Q: A TfoX N-terminal domain-containing protein from bacteria offers an antibody a face crowded with arginines and lysines, with tyrosine, tryptophan and leucine among them and only a few acids. What chemistry could hold on to that?
Target: MAYDEALANRVRAALGDTRPVQEKRMFGGLVFMVRGKMCVSVGKERIMCRIDPAIHDAALECKGCRTVIMGGRSYCGYVYIDAEVVRGKRRLDYWVRLALDYNGR
Starting antibody, VH and VL: VH: QVQLVQSGPEVKKPGTSMKISCKASGFTLINYDVQWVRQARGQRLEWIGWIQTKFGTTNYAQKFQERVTITRDMSTSTAYMELSSLRSEDTAVYYCAAGKPLLEYLAYWGQGTLVTVSS VL: DIQMTQSPSSLSASVGDRVTITCRASQSVLDFLNWYQQKPGRAPKLLIYAANRLHSGVPSRFSGSGSGTDFTLTISSLQPEDFATYYCQQAYDDPLTFGQGTKLEIK

Folding the sequences together gives this model.
């Protein structure tokens, strides 16, 4: 399984009642699409959040948060957060809210 | 200058409520979370709860869950904590403190507010 | 709740001594651990965050180490102004609990 099902359930709960969400399996992870755009994805040991690029550097001050790099390119506004950092409900909820806040702009 | 200024000391009777203000100056409160902590004489620091100022969301220690309300007013850069059904064991110095979201360290502390609960 | 236990509860030391205070968490808090100094009648002051990061304006004689469940605050050469009570706080999960404190007396 290319993603942690329990973590996916927690993300699903955090997204809950705020709006319709489509789930898509992509590149071995589970992506939560909101308004047709990637919002949060879940892998085996991390989540990915699409956040406001203006707060990207501030978000990196959190240990266990890192810039998404694909094909040697950095993607400002996209961060991986280690699953152990978001084991608690409060931290997971906050990251999901940052992603939803950006998505709704 | 960056600081948190709390409202003055209060003397209360058991069964009543108290509400402490915590005004931020010199920084934008929306970029910080506010935690509330108390300390009875000779005792350890006790975490009460917090507010994520950006979203207005709160969480409280179980001990206080049914008696505490933490709020903020972004137009005045002020956080508030209200504790109801006061008891003598609520006598303590109450602090507000601010830290950056996600890191949760408390870089800025208010001066403290002594609340005395006696009959 | 994650319980934080400090050791020792009090100690006396001389100016110039190396002082070590420990803090143990009941479960892993990764490196989300803060240290504070509190002098009588005053609010706590942040010393160390994220286990080992020195807060701006704090003298370099203070350092922190550890991860997971076991953490140490070290004062490399004790100064008279270091008389205070020291607290650890875990910042990993709510409630963000404090240790019981370590009272440091200077002799």
């Amino acid at each position: 399984m290319a993603y942690d099902e329990a973590l996916a359930n927690r993300v699903r709960a955090a997204l809950g009642d705020t709006r319709p969400v489509q789930e898509k399996r992509m590149f071995g992870g589970l992506v939560f699409m909101v308004r047709g755009k990637m919002c949060v994805s879940v892998g085996k040991e991390r989540i990915m959040c699409r956040i406001d690029p203006a707060i990207h550097d501030a978000a990196l001050e959190c240990k266990g948060c890192r810039t998404v790099i694909m094909g040697g390119r950095s993607y400002c506004g996209y961060v991986y957060i280690d699953a152990e950092v978001v084991r608690g409900k409060r931290r997971l909820d906050y990251w999901v809210r940052l992603a939803l806040d950006y998505n709704g702009r | 200058q960056v600081q948190l200024v709390q409202s003055g000391p209060e003397v209360k009777k058991p069964g009543t409520s108290m509400k402490i203000s915590c005004k931020a100056s010199g920084f934008t409160l929306i970029n910080y979370d506010v935690q509330w902590v108390r300390q009875a004489r000779g005792q350890r620091l006790e975490w009460i709860g917090w507010i994520q100022t950006k979203f207005g969301t709160t969480n409280y220690a179980q001990k206080f869950q049914e008696r505490v309300t933490i709020t903020r007013d972004m137009s005045t850069s002020t956080a508030y904590m209200e504790l109801s059904s006061l008891r003598s064991e609520d006598t303590a110095v109450y602090y507000c403190a601010a830290g950056k979201p996600l890191l949760e360290y408390l870089a800025y502390w208010g001066q403290g507010t002594l609340v005395t609960v006696s009959s | 709740d994650i319980q934080m236990t400090q050791s020792p509860s009090s100690l006396s030391a001389s100016v110039g001594d190396r002082v070590t205070i420990t803090c143990r968490a009941s479960q892993s808090v990764l490196d989300f651990l803060n240290w504070y100094q509190q002098k009588p009648g005053r609010a706590p002051k942040l010393l160390i965050y994220a286990a080992n990061r020195l807060h701006s304006g704090v003298p370099s004689r203070f350092s922190g180490s550890g991860s997971g469940t076991d953490f140490t605050l070290t004062i490399s050469s004790l100064q008279p102004e270091d008389f205070a009570t020291y607290y650890c706080q875990q910042a990993y999960d709510d409630p963000l609990t404090f240790g019981q404190g370590t009272k440091l007396e200077i002799k």

A: The binder has to answer two demands at once. The target's R87, R90, R91 and R97 invite acids and hydrogen bonds, while its Y94, W95 and L98 invite greasy or aromatic side chains. Its acids, E61, E84 and D101, are scattered among the positive charges. The structures and the binding effects discussed here are all computed predictions; none has been measured. Numbering runs sequentially along each chain. The starting design is the first baseline, and only a variant predicted to be better replaces it.

Q: The first variant carries two mutations: L to M at position 102 of VH and Y to L at position 92 of VL. L102 packs against the target's C62, Y94 and W95, and its backbone hydrogen-bonds to R91. The Y92 side chain hydrogen-bonds to R87 and to the backbone of E84, while its own backbone bonds to R91. Does this variant retain less affinity for the target than the baseline?

A: Yes, it is predicted to retain far less. M102 keeps Y94 and W95 but loses C62 and R91, and L92 only packs on R87. Leucine has no polar group to replace tyrosine's side-chain hydrogen bonds, a likely part of the loss, though the two mutations can't be separated.

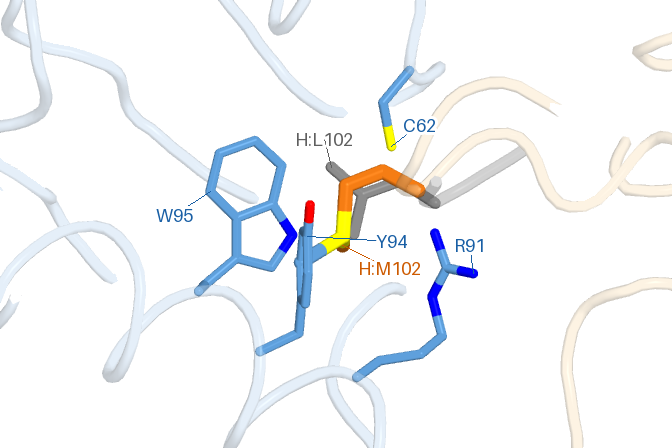
L to M at VH position 102, with the old side chain gray, the new one orange and the target's C62, R91, Y94 and W95 blue. In every panel, a dashed line is a polar contact in that particular model; only those that persist from model to model count as bonds in the text.

Q: Back to the baseline, with F to R at position 55 of VH. F55 lies against the target's Y94, R97, L98 and D101. Is this variant predicted to be the better binder?

A: No, it is predicted to be worse. R55 gains a salt bridge with D101 and still packs on R97, but loses Y94 and L98. It also sets one positive charge near another, at R97, which probably offsets the new pairing.

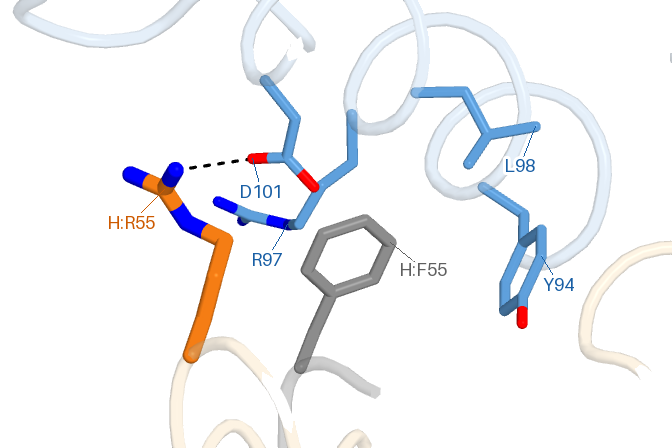
F to R at VH position 55, beside the target's Y94, R97, L98 and D101.

Q: Next, L to A at VH position 102 together with Y to W at VL position 92. The old residues have the contacts already described. Does the pair bring about stronger binding than the baseline's?

A: No, the computed binding weakens greatly. The model can't place either new side chain with confidence, so there are no contacts to interpret. Alanine is much smaller than leucine and probably fills the space near Y94 and W95 poorly, but tryptophan's share is unknown.

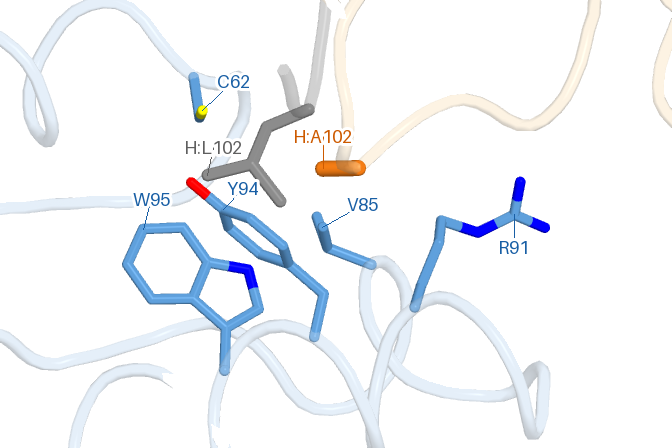
L to A at VH position 102, with the target's C62, V85, R91, Y94 and W95 drawn.

Q: Now two mutations in VH: Q to E at position 52 and L to F at position 102. Q52 packs on the target's Y94, and L102 is as before. Do they render the binder less effective?

A: No, it is predicted to be more effective, and this variant becomes the baseline. E52 keeps Y94 and adds a salt bridge with R97. F102 reaches A58, A59, Y94, W95 and L98, though it gives up C62 and the backbone bond to R91. A larger aromatic surface among greasy neighbours plausibly helps, but this variant alone can't divide the credit.

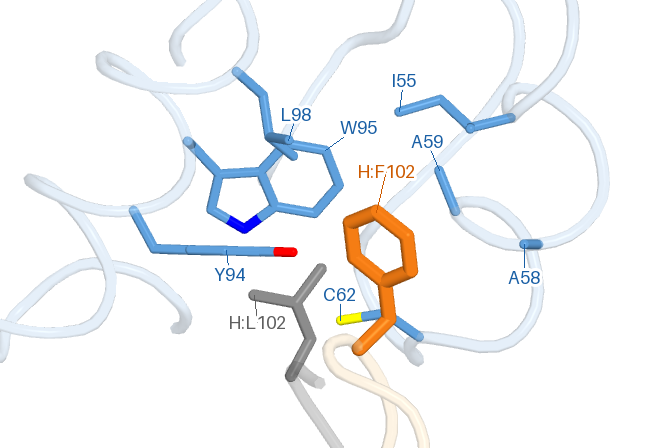
L to F at VH position 102, near the target's I55, A58, A59, C62, Y94, W95 and L98.

Q: On that new baseline, R to K at position 53 of VL. The R53 side chain hydrogen-bonds to the backbone of the target's E61. Does the variant retain less affinity?

A: Yes, it is predicted to retain less. K53 keeps the positive charge but not the hydrogen bond, and it only grazes the target's K63. The lost bond, with two like charges nearby, is a reasonable explanation.

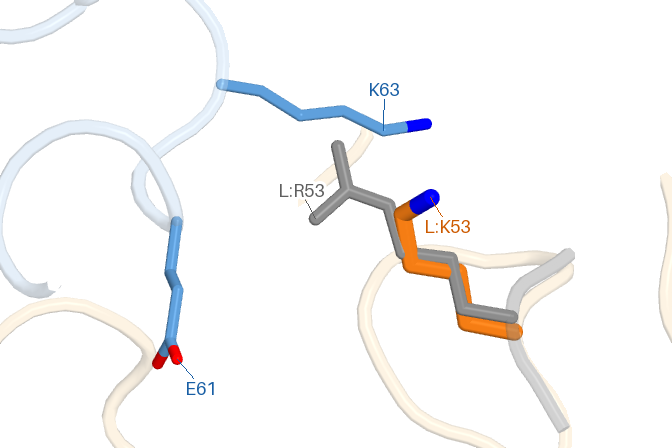
R to K at VL position 53, with the target's E61 and K63 drawn.

Q: Then P to V at position 95 of VL, where the proline makes no steady contact with the target. Is this variant predicted to be the better binder?

A: Yes, predicted better, and it becomes the baseline. V95 doesn't touch the target steadily either. Elsewhere, the F102 backbone regains its hydrogen bond to R91, L103 of VH packs on C62, and the side chain of VL D94 trades its salt bridge with R90 for a hydrogen bond to that residue's backbone. The benefit may be indirect, but the contacts don't establish how.

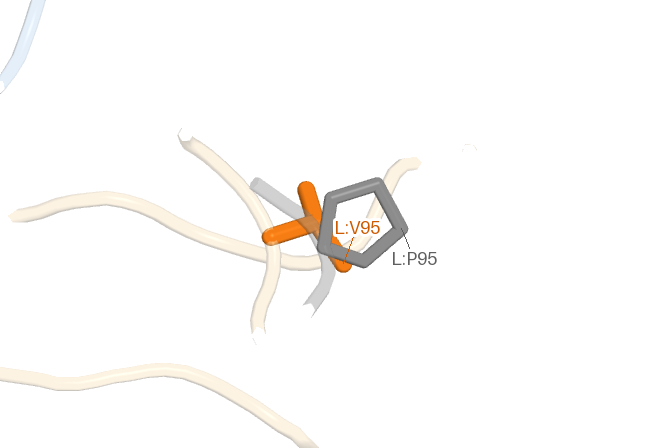
P to V at VL position 95, with no target residue close enough to be drawn.

Q: Two VL mutations follow: D to L at position 31 and L to G at position 96. D31 packs on the target's K63, and L96 comes only marginally near R90. Does the pair bring about stronger binding?

A: No, binding is predicted to weaken greatly. Neither new residue is placed confidently. Removing an acid beside a lysine is a plausible cost, but the glycine may matter as well.

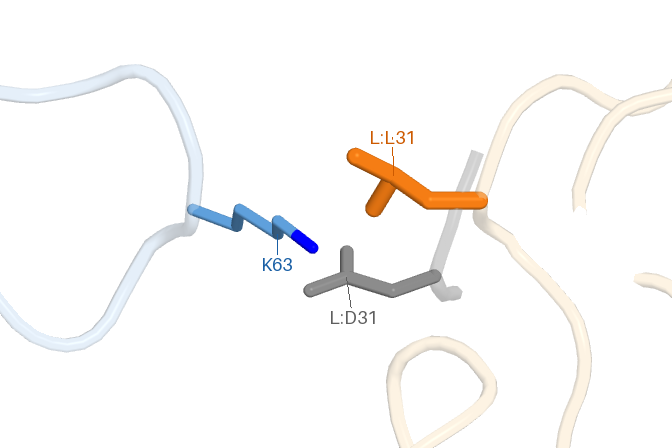
D to L at VL position 31, beside the target's K63.

Q: What about F to R at VH position 102 with Y to D at VL position 92? F102 now has its broad packing plus the backbone bond to R91, and Y92 keeps its original hydrogen bonds. Is the binder less effective?

A: Yes, far less effective by prediction. R102 still packs on A58, A59, Y94 and W95 and gains hydrogen bonds to Y94 and the A58 backbone. D92 forms salt bridges with R87 and R91. Yet L98 is lost, as are Y92's bonds. New polar contacts apparently don't make up for the aromatic residues removed.

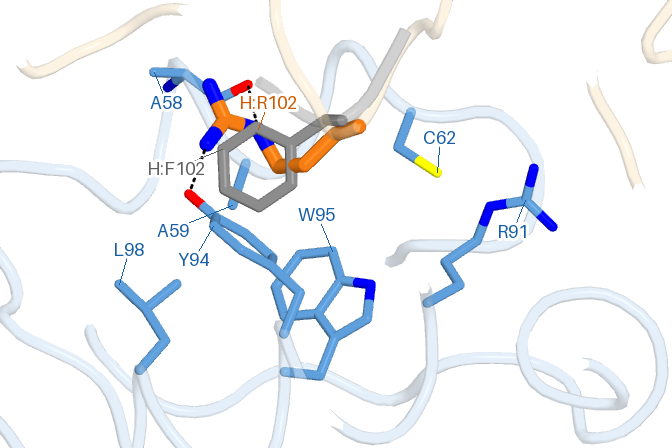
F to R at VH position 102, among the target's A58, A59, C62, R91, Y94, W95 and L98.

Q: Consider F to M at VH position 55 with D to Y at VL position 94. F55 still packs on Y94, R97, L98 and D101, while D94 packs on R90 and bonds to its backbone. Does this variant retain less affinity than the baseline?

A: Yes, it is predicted to retain far less. Neither replacement has a confident placement. Methionine is greasy but not aromatic, and tyrosine lacks the acid's charge beside R90; either change could contribute.

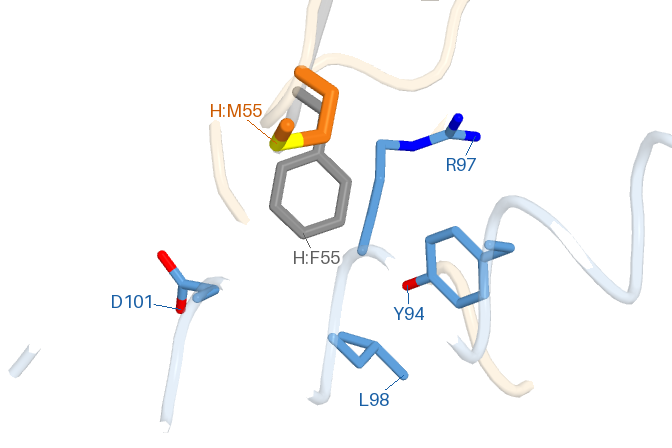
F to M at VH position 55, the variant laid onto the earlier design's pose, with the target's Y94, R97, L98 and D101.

Q: Two more in VH: K to L at position 54 and T to W at position 57. K54 packs on the target's L98 and forms a salt bridge with D101, despite the like charge of R105 nearby. T57 packs on R97 and hydrogen-bonds to it. Is this the better binder?

A: No, it is predicted to be far worse. L54 makes no steady contact, and W57 packs on R97 without the hydrogen bond. The E52 salt bridge with R97 disappears too. Leucine can't pair with D101, which likely hurts, but tryptophan's effect isn't isolated.

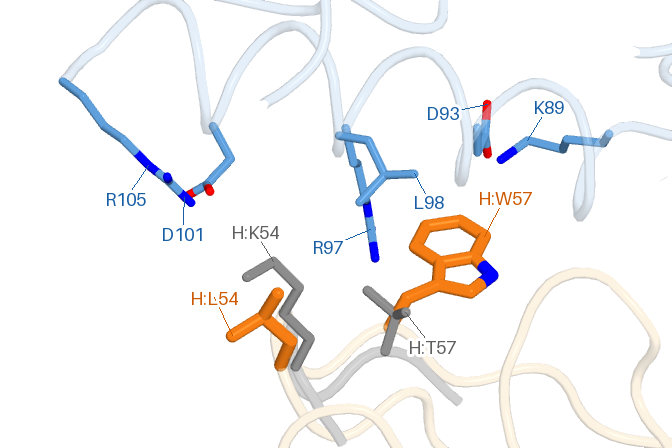
K to L at VH position 54 and T to W at VH position 57, with the target's K89, D93, R97, L98, D101 and R105.

Q: A single mutation next, P to Y at position 101 of VH. P101 packs on the target's Y94. Does it bring about stronger binding?

A: No, predicted binding weakens greatly. Y101 still packs on Y94, so its direct contact doesn't explain the size of the drop. The neighbouring F102 loses its backbone bond to R91, which may be part of it.

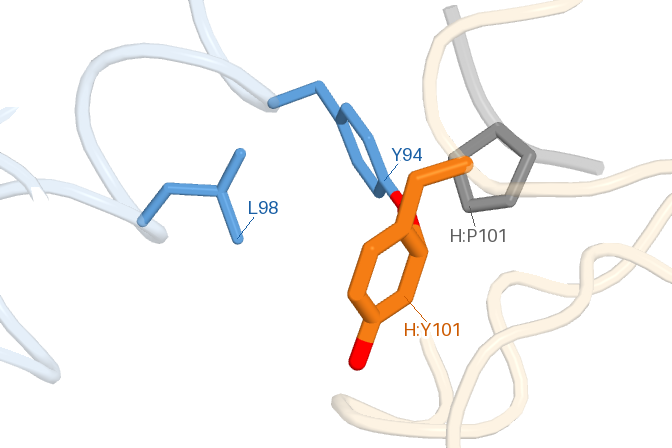
P to Y at VH position 101, near the target's Y94 and L98.

Q: VL again, with D to R at position 31 and L to S at position 96. D31 packs on K63, and L96 has only its marginal approach to R90. Do these mutations leave the binder less effective?

A: Yes, less effective by prediction. R31 still packs on K63 but brings a matching positive charge to it, a likely penalty. S96 has no steady contact, and its own effect remains unknown.

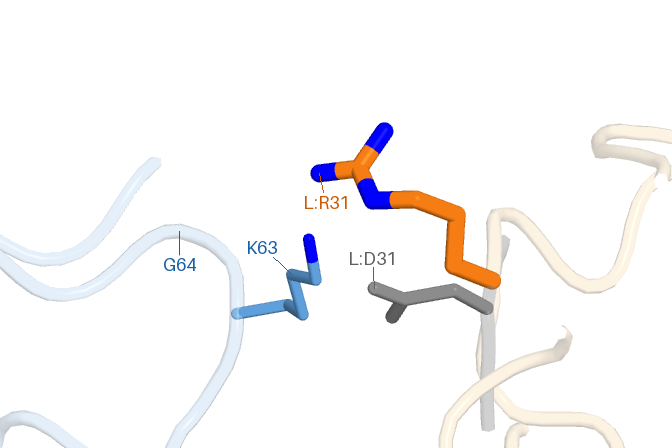
D to R at VL position 31, beside the target's K63 and G64.

Q: Now Y to R at VL position 92, by itself. Y92 bonds through its side chain to R87 and the E84 backbone, and through its backbone to R91. Does the variant retain less affinity?

A: Yes, it is predicted to retain less. R92 keeps the bonds to E84 and R91, but its hydrogen bond to R87 gives way to packing between two positive charges. That repulsion probably contributes.

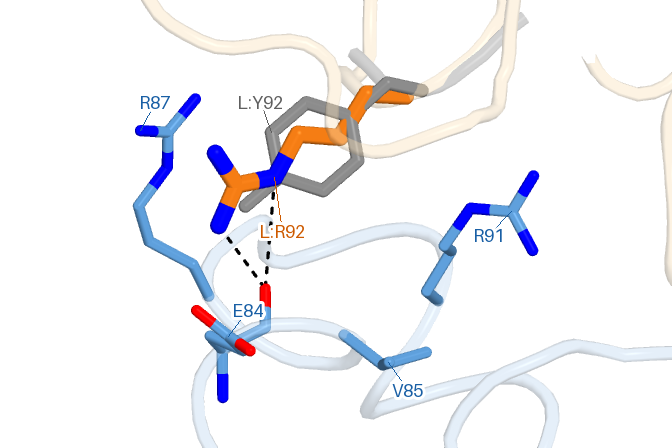
Y to R at VL position 92, with the target's E84, V85, R87 and R91.

Q: Then E to Q at VH position 52, restoring the starting residue there. E52 packs on Y94 and has its salt bridge with R97. Is this variant predicted to be the better binder?

A: No, predicted comparable, so the baseline stays. Q52 keeps Y94 and loses the salt bridge. That pairing therefore seems to add little in this context, perhaps because other contacts compensate.

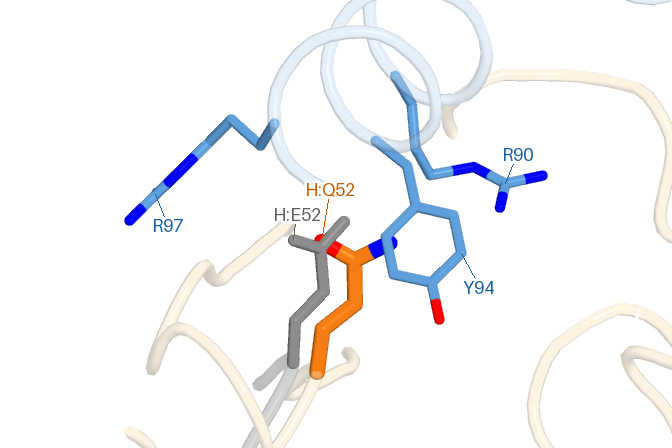
E to Q at VH position 52, near the target's R90, Y94 and R97.

Q: At VL position 30, L to R. L30 packs on the target's E84 and V85. Does this mutation bring about stronger binding?

A: No, binding is predicted to weaken greatly. R30 forms a salt bridge with E84 but no longer packs on V85. The charge pair apparently doesn't repay the lost greasy contact.

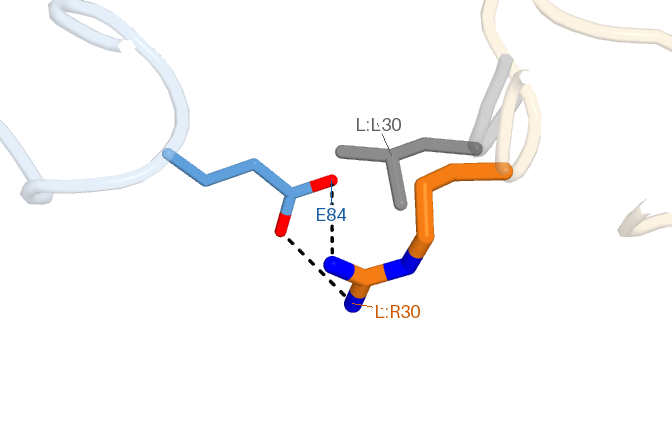
L to R at VL position 30, the old binder laid onto the new pose, with the target's E84.

Q: Next, T to S at VH position 57 and F to D at VL position 32. T57 packs on and hydrogen-bonds to R97; F32 packs on C62 and R91. Is the binder less effective?

A: Yes, predicted far less effective. S57 keeps only the hydrogen bond. D32 gains salt bridges with R87 and R91 but loses the packing on C62. Losing a large aromatic side chain is a plausible cause, though the mutations came together.

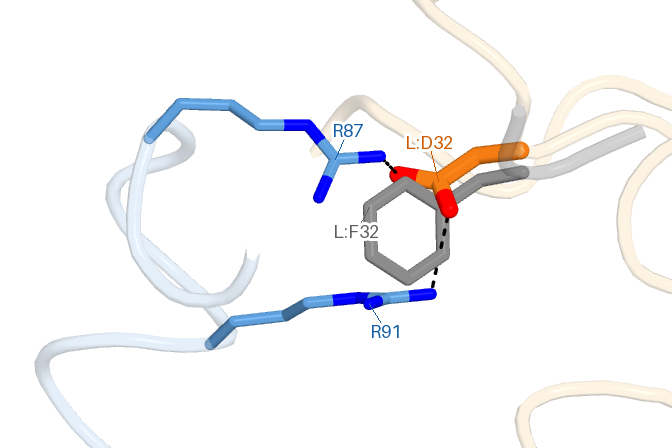
F to D at VL position 32, the old binder laid onto the new pose, with the target's R87 and R91.

Q: Last, F to Y at VH position 55 with L to N at VL position 30. F55 packs on Y94, R97, L98 and D101, and L30 on E84 and V85. Does this variant retain less affinity?

A: Yes, it is predicted to retain far less. Neither new side chain is confidently placed. Both mutations add polarity where the old residue was greasy, a possible reason, but their effects can't be split.

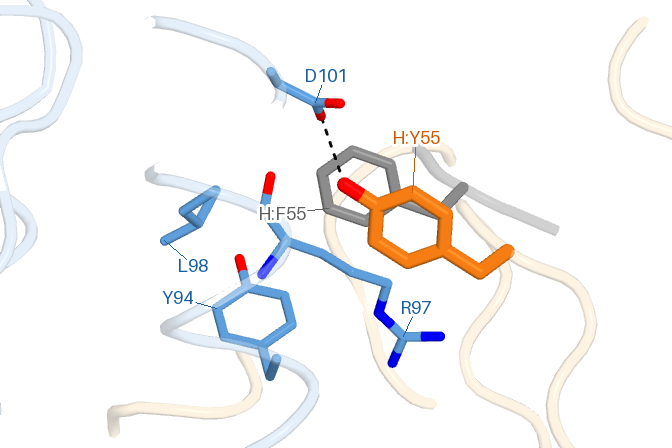
F to Y at VH position 55, with the target's Y94, R97, L98 and D101.

Q: Which design stands at the end?

A: The baseline set by V95 of VL. It differs from the start by E52 and F102 in VH and V95 in VL, and is predicted to bind far better than the start.
Final antibody, VH and VL: VH: QVQLVQSGPEVKKPGTSMKISCKASGFTLINYDVQWVRQARGQRLEWIGWIETKFGTTNYAQKFQERVTITRDMSTSTAYMELSSLRSEDTAVYYCAAGKPFLEYLAYWGQGTLVTVSS VL: DIQMTQSPSSLSASVGDRVTITCRASQSVLDFLNWYQQKPGRAPKLLIYAANRLHSGVPSRFSGSGSGTDFTLTISSLQPEDFATYYCQQAYDDVLTFGQGTKLEIK

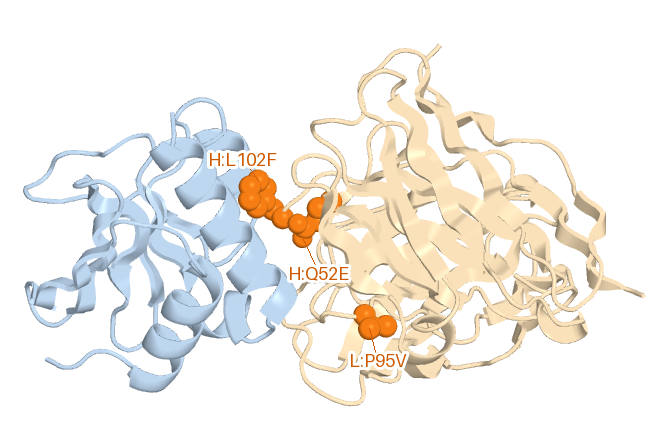
The whole final complex, target pale blue and binder pale orange, with side chains that differ from the start as orange spheres.

Q: So what does this target want from a binder?

A: The predictions favor greasy, mostly aromatic side chains at the core: F55 and F102 in VH, L30 and F32 in VL. No replacement tried for these four improves the prediction, though several came in pairs. P101 of VH is also best left alone.

Around that core, polar residues suit the charged rim. Y92 of VL serves R87 and E84, R53 holds the E61 backbone, and D31 and D94 sit well beside K63 and R90. In VH, K54 pairs with D101 and T57 bonds to R97, though their replacements were tested only in pairs. At VH position 52, E and Q look interchangeable.

The clearest caution concerns new arginines. Every one tried is predicted to hurt, even those that gain a salt bridge with D101 or E84. New acids in place of Y92 or F32 also coincide with large predicted losses despite pairing with arginines. A new charge pair is a poor trade here if it costs a well-packed aromatic or greasy side chain.